Scientist: The target is a DUF1659 domain-containing protein from Clostridia: MAVEVRPTVTRLRINMDYGTDANGRKLTRSKSFNNVKPDAADQTIFDVAIALADLQEHPVTAIRKVSESDLVEA

The starting nanobody, numbered sequentially, is: QVQLQESGGGLVQAGGSLRLSCTTSGFTSDYYILSWFRQAPGEEREFVGRINVVYGTTRYADSVKGRFTISRDNAKNTFYLQMNSLKTEDTAVYYCAAFDFRRNPQYWGQGTQVTVSS

Folding the sequences together gives this model.
């Protein structure tokens, strides 16, 4: 049986450092950007992520591409 | 291999000024964010300000806006935090931190003490 990967959704997620809470736990906030073209080059997505990080008051501490795909019989 | 070292902390009277330095080594490009955080004993660690090194743009916490300024030296291996109009509430250990866009890790310095006396 041959299985094909069919891309469906790509998101760009960034995390930001908001300091620590009273118990010393790191406070992190996330933002997701859903309008990433499935066939966009990773270098292009990375450059967009740096520009998005520049818009955030708090420093970005993670840049992540999140991809979803269907597994289907070819 | 990336290292950060703060310096320039000390004792200063309220209303005075102090300049902190964060010396960087091991970065192979400008693809990072350099940030300052601070923490007083028994307190939460709080964001002070950051520079996006790619664009040179800065952002500051409301509590320090207009009083603190981040800049970079011409050799590009040292960042400064210029602190003016200091208040006793600014007393803390100040840390520099850097997030490397290309590797996804965050690096921390060891901290430098700033004490503002009334």
């Amino acid at each position: 049986m041959a299985v094909e990967v069919r891309p469906t959704v790509t998101r760009l997620r960034i995390n930001m450092d908001y300091g620590t809470d009273a118990n010393g736990r790191k406070l992190t906030r996330s933002k997701s950007f859903n309008n990433v073209k499935p066939d966009a080059a990773d270098q292009t997505i990375f450059d967009v992520a740096i520009a998005l990080a520049d818009l955030q008051e708090h420093p970005v501490t993670a840049i992540r591409k999140v991809s979803e795909s269907d597994l289907v019989e070819a | 291999q990336v290292q950060l070292q703060e310096s320039g902390g000390g004792l200063v009277q309220a209303g005075g000024s102090l300049r902190l330095s964060c010396t960087t080594s091991g970065f192979t490009s400008d693809y990072y964010i350099l940030s300052w955080f601070r923490q007083a004993p028994g307190e939460e660690r709080e964001f002070v300000g950051r520079i996006n090194v790619v664009y040179g743009t800065t952002r500051y916490a409301d509590s320090v806006k207009g009083r603190f300024t981040i800049s970079r030296d011409n050799a590009k291996n040292t960042f400064y935090l210029q602190m003016n109009s200091l208040k006793t509430e600014d007393t803390a250990v100040y840390y520099c931190a850097a997030f490397d866009f290309r590797r996804n890790p965050q690096y921390w310095g060891q901290g430098t003490q700033v004490t503002v006396s009334s």

Colleague: Every structure and outcome here is a computed prediction, with nothing measured in a lab.

Scientist: What's the binder mutation P105->L likely to do to binding?

Colleague: It's predicted to enhance it, so it carries forward. Neither residue at this CDR3 position steadily touches the target. Elsewhere, binder R45 gains a salt bridge with target D17, and binder F37 trades target D17 for H58. Removing proline may let the loop settle differently.

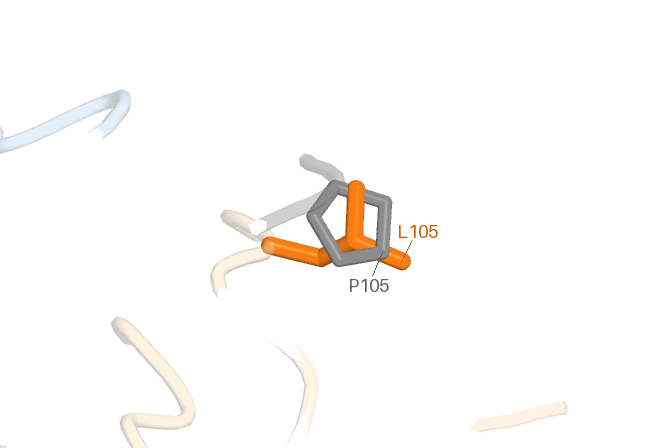
P105->L, with the old side chain gray and the new orange; target residues, blue in close-ups, are too distant to appear here. Dashes in these pictures mark polar contacts in a single prediction; some don't hold up in repeat predictions, and the text doesn't count them.

Scientist: Is Q106->R predicted to improve on the best design so far?

Colleague: No, it's a step backward. In CDR3, glutamine hydrogen-bonds to the backbone of target V60 and rests against T61. The arginine mutant has no reliable placement, so contacts can't tell us why.

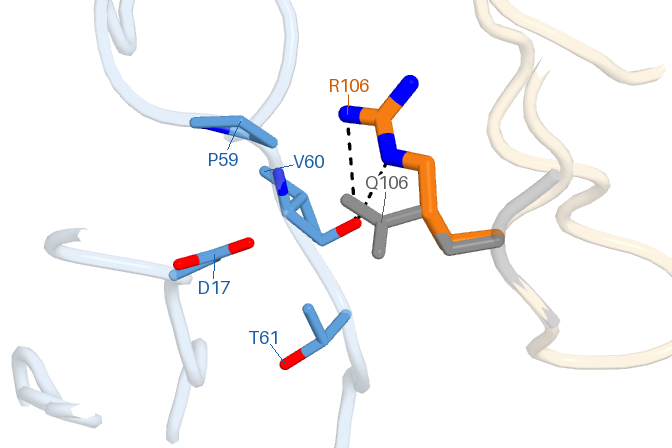
Q106->R beside target D17, P59, V60 and T61.

Scientist: Any binding penalty from Q106->L?

Colleague: None; it's a predicted bonus, and it stays. Leucine gives up the hydrogen bond but lies against both target P59 and T61. A nonpolar side chain probably suits the proline ring and threonine methyl group.

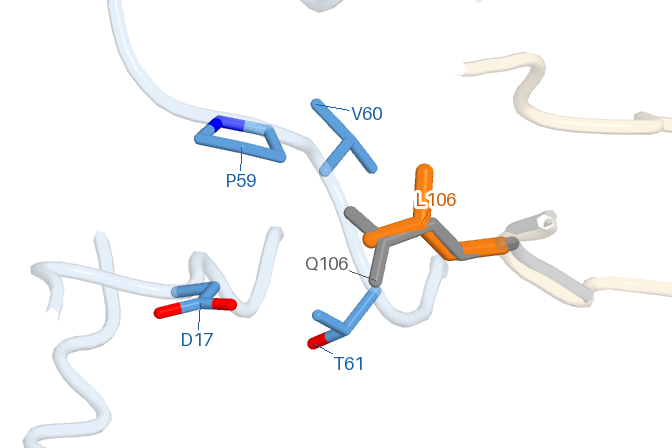
Q106->L beside target D17, P59, V60 and T61.

Scientist: Is L106->H an upgrade?

Colleague: No, it's modelled as a sideways move, so leucine remains. Histidine keeps target T61 but loses P59, suggesting that this position can do without the proline contact.

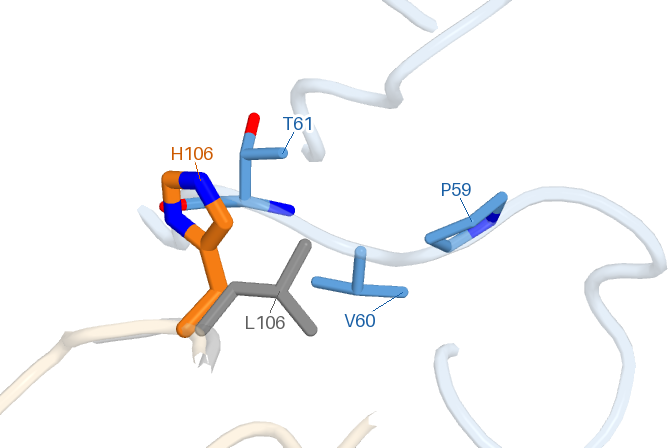
L106->H near target P59, V60 and T61.

Scientist: Would swapping in the mutant with N52->T, F99->W and L106->Y improve our binder?

Colleague: No, a large setback is predicted. Beforehand, N52 in CDR2 touches target D54, F99 in CDR3 lies along target V60 through I63, and binder L106 covers target P59 and T61. The mutant can't be placed with confidence. Larger rings might crowd the target's strand, but no single mutation can be blamed.

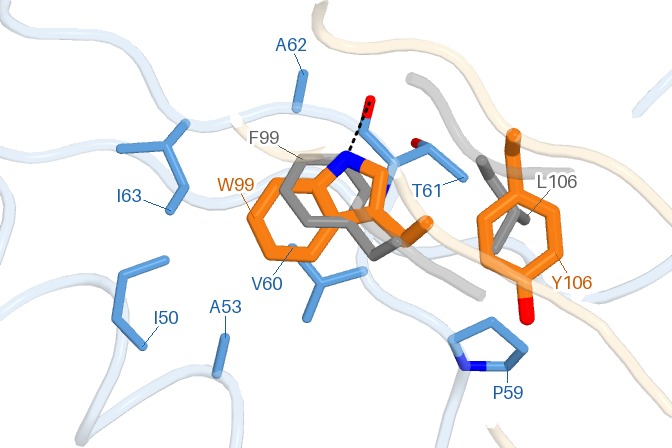
F99->W and L106->Y with target I50, A53 and P59 through I63.

Scientist: What are Y31->L, V54->I and T57->S together likely to do?

Colleague: They're expected to enhance binding, and all are kept. Binder position 31, in CDR1, shifts from I50 to F46 on the target's helix. In CDR2, position 54 still meets target I50, and 57 still only grazes target D54. The aliphatic side chains may fit this hydrophobic helix face better, though the credit can't be divided.

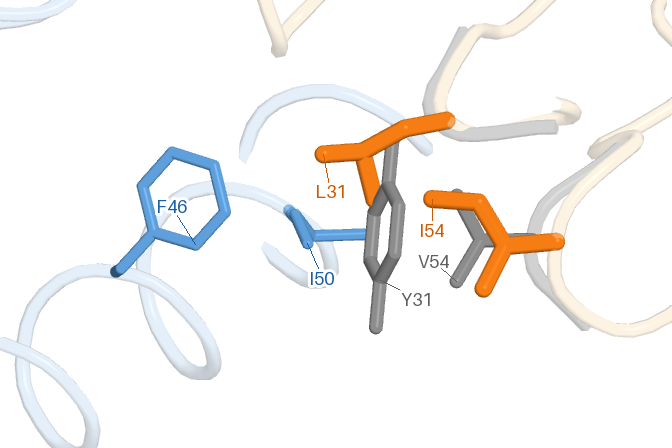
Y31->L and V54->I with target F46 and I50.

Scientist: Is F99->G predicted to be an improvement?

Colleague: No, a big step backward. Phenylalanine spans target V60, T61, A62 and I63, where a loop runs into a strand. With glycine, no dependable arrangement emerges. Losing the ring probably empties that packing site, and may loosen CDR3 too.

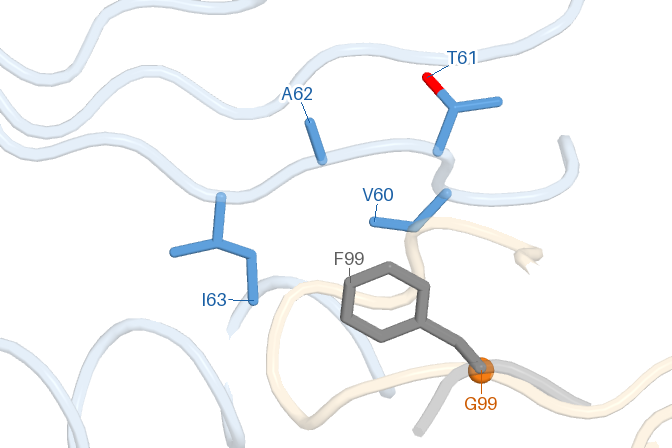
F99->G laid onto the earlier design's pose, with target V60 through I63.

Scientist: Any binding penalty from R50->E, I54->L and R59->S?

Colleague: Yes, a heavy predicted penalty. In CDR2, R50 hydrogen-bonds to the backbone of target D54 and Q56, while binder I54 and R59 touch target I50 and L55 respectively. The mutant's contacts are uncertain. Glutamate can't donate those bonds and may repel target D54, but its effect isn't isolated.

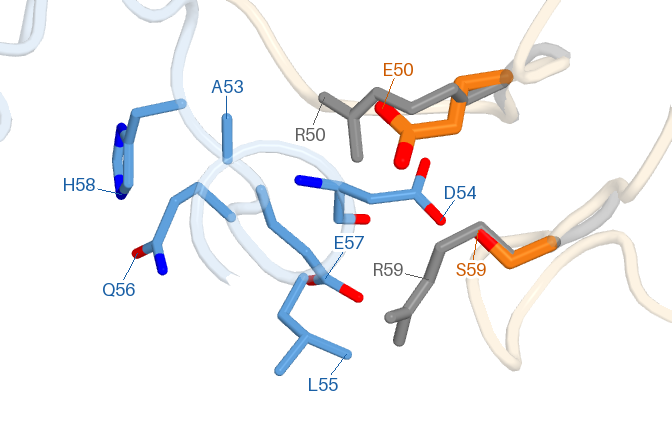
R50->E and R59->S laid onto the earlier design's pose, with target A53 through H58.

Scientist: Is F101->L an upgrade over the best design so far?

Colleague: No, it's computed to be a major downgrade. This CDR3 phenylalanine bridges the target's helix, at F46, I50 and A53, and its strand, at I63. Leucine keeps only F46 and I50. Hydrophobicity alone seems insufficient without the ring's reach.

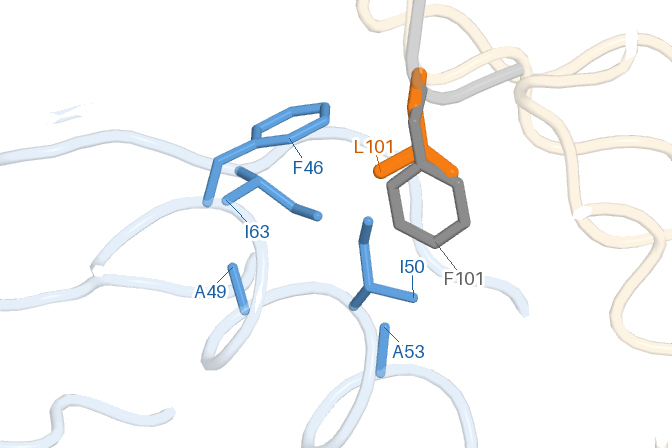
F101->L among target F46, A49, I50, A53 and I63.

Scientist: Would switching to the R59->W mutant improve things?

Colleague: No, it's a predicted setback. Tryptophan exchanges arginine's contact with target L55 for a hydrogen bond to target E57, and binder L31 loses target F46. The new bond may not repay those losses, or the removal of positive charge near acidic residues.

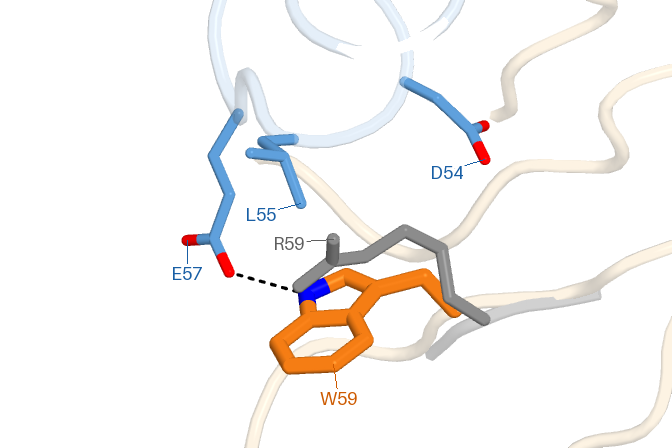
R59->W near target D54, L55 and E57.

Scientist: What are L31->Y, S57->T and L106->H likely to do?

Colleague: They're expected to diminish binding. Binder Y31 keeps target F46 and adds I50, binder T57 still skims target D54, and binder H106 retains target P59 and T61, so the contacts don't explain it. Since histidine is roughly neutral in the earlier mutant, the reversions at 31 and 57 may be responsible.

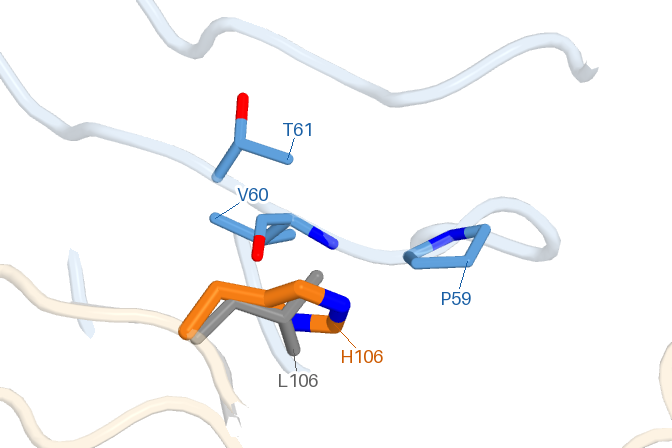
L106->H alongside target P59, V60 and T61.

Scientist: Is the mutant with I54->E, F99->L and N104->M predicted to be an improvement?

Colleague: No, a long step backward, with no trustworthy pose. Beforehand, binder I54 meets target I50, binder F99 covers target V60 through I63, and N104 in CDR3 hydrogen-bonds to the backbone of target I63. Adding charge beside a hydrophobic residue, removing a ring or losing a polar side chain could each contribute.

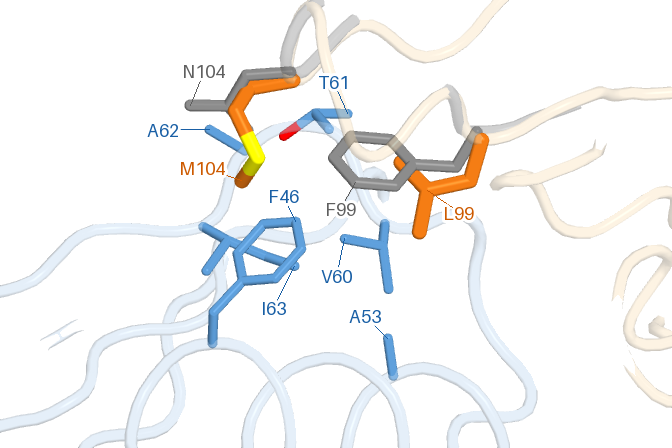
F99->L and N104->M laid onto the earlier design's pose, with target F46, A53 and V60 through I63.

Scientist: Any binding penalty from N104->S?

Colleague: Yes, a penalty is predicted. Serine and asparagine both hydrogen-bond to the backbone of target I63, so the contacts leave this unexplained. Asparagine's longer reach might give better geometry.

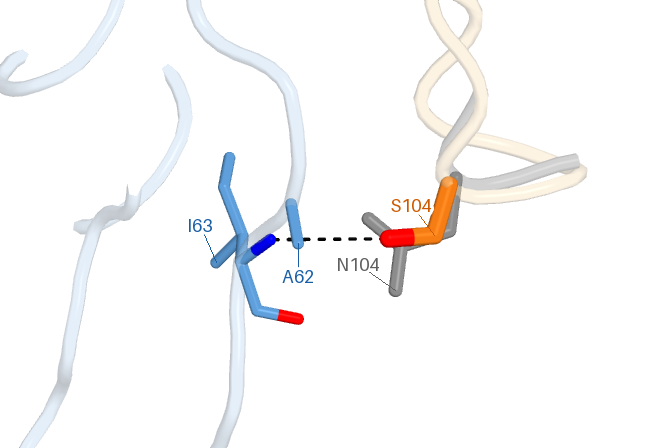
N104->S beside target A62 and I63.

Scientist: Is combining N52->L, S57->T and L106->D an upgrade?

Colleague: No, it's modelled as a steep downgrade. Binder position 52 extends its contact from target D54 to I50 and A53 as well, and binder T57 now hydrogen-bonds to D54. Binder D106 leaves target P59 and T61 for a salt bridge with target K26. Meanwhile, binder L31 loses target F46, and binder R45 loses its bond to the backbone of target D17. The new contacts may come at the expense of the overall fit.

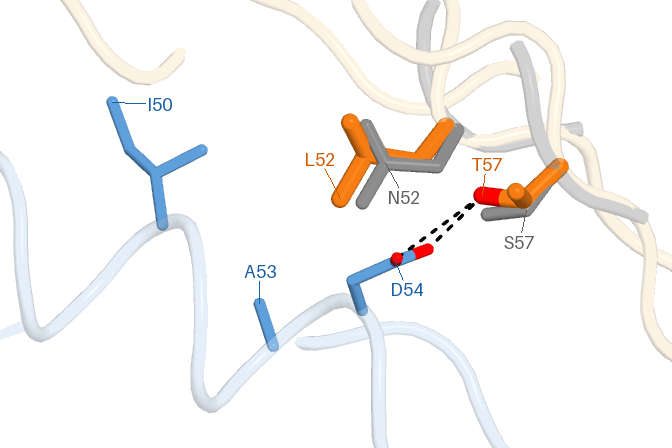
N52->L and S57->T with target I50, A53 and D54, the old binder laid onto the new pose.

Scientist: Would swapping to L31->Y, S57->T and L106->D improve our binder?

Colleague: No, the prediction is a setback. Binder Y31 adds target I50 to F46, binder T57 still just brushes target D54, and binder D106 keeps target T61 but loses P59. Aspartate may suit that patch poorly, but the same reversions also fall behind alongside histidine, so its share is unclear.

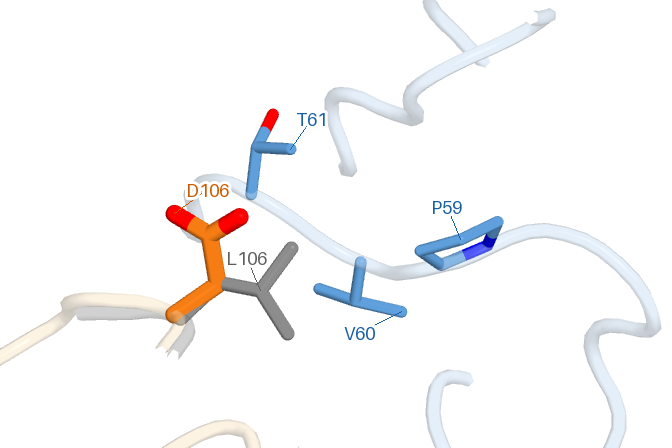
L106->D near target P59, V60 and T61.

Scientist: What's I54->W likely to do to binding?

Colleague: It's predicted to diminish it. Isoleucine sits against target I50, whereas tryptophan finds no lasting target contact. Its ring is perhaps too bulky to settle on the helix.

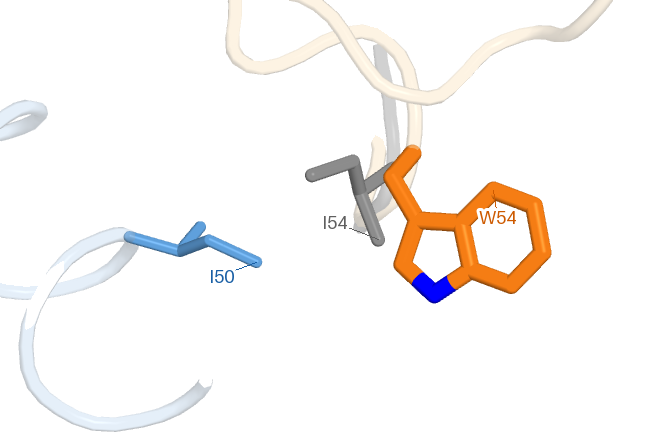
I54->W with target I50.

Scientist: Which design is best overall?

Colleague: The one carrying Y31->L, V54->I, T57->S, P105->L and Q106->L. It's predicted to be far better than the start, with moderate confidence in its interface: QVQLQESGGGLVQAGGSLRLSCTTSGFTSDLYILSWFRQAPGEEREFVGRINVIYGSTRYADSVKGRFTISRDNAKNTFYLQMNSLKTEDTAVYYCAAFDFRRNLLYWGQGTQVTVSS

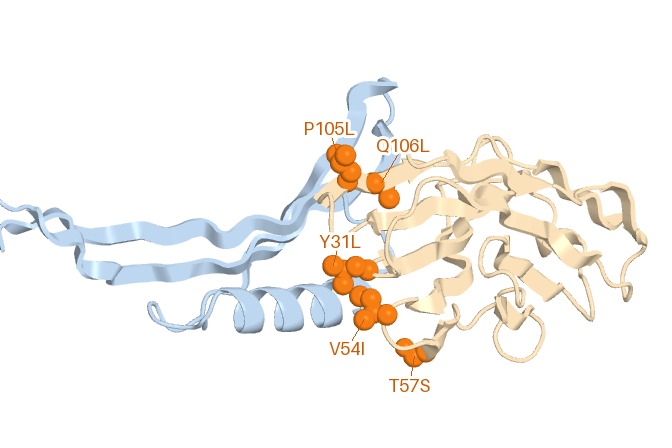
The final complex, with the target pale blue, the binder pale orange and side chains that differ from the start as orange spheres.

Scientist: What does this target want from a binder?

Colleague: The predictions favor hydrophobic coverage of its helix and strand, centred on phenylalanines at binder positions 99 and 101. Around them, they favor medium-sized aliphatic side chains: binder L106 on target P59 and T61, where histidine also serves, and binder L31 and I54 on target F46 and I50, supported as a group with binder S57. Leucine is preferred to proline at binder 105, apparently indirectly.

The favored design also keeps polar anchors: binder R50 bonds to the backbone of target D54 and Q56, and binder N104 to that of target I63. In the framework, R45 pairs with target D17, while binder F37, F47 and W108 cover the target's E57 to P59 loop, though no mutant tests these.

The predictions argue against shrinking binder F99 or F101, and against tryptophan at binder 54 or 59, serine at 104 or arginine at 106. Acidic residues at binder 50, 54 and 106 look unpromising too, but appear only in combinations. An extra hydrogen bond or salt bridge doesn't by itself signal a better design, especially when existing packing is lost.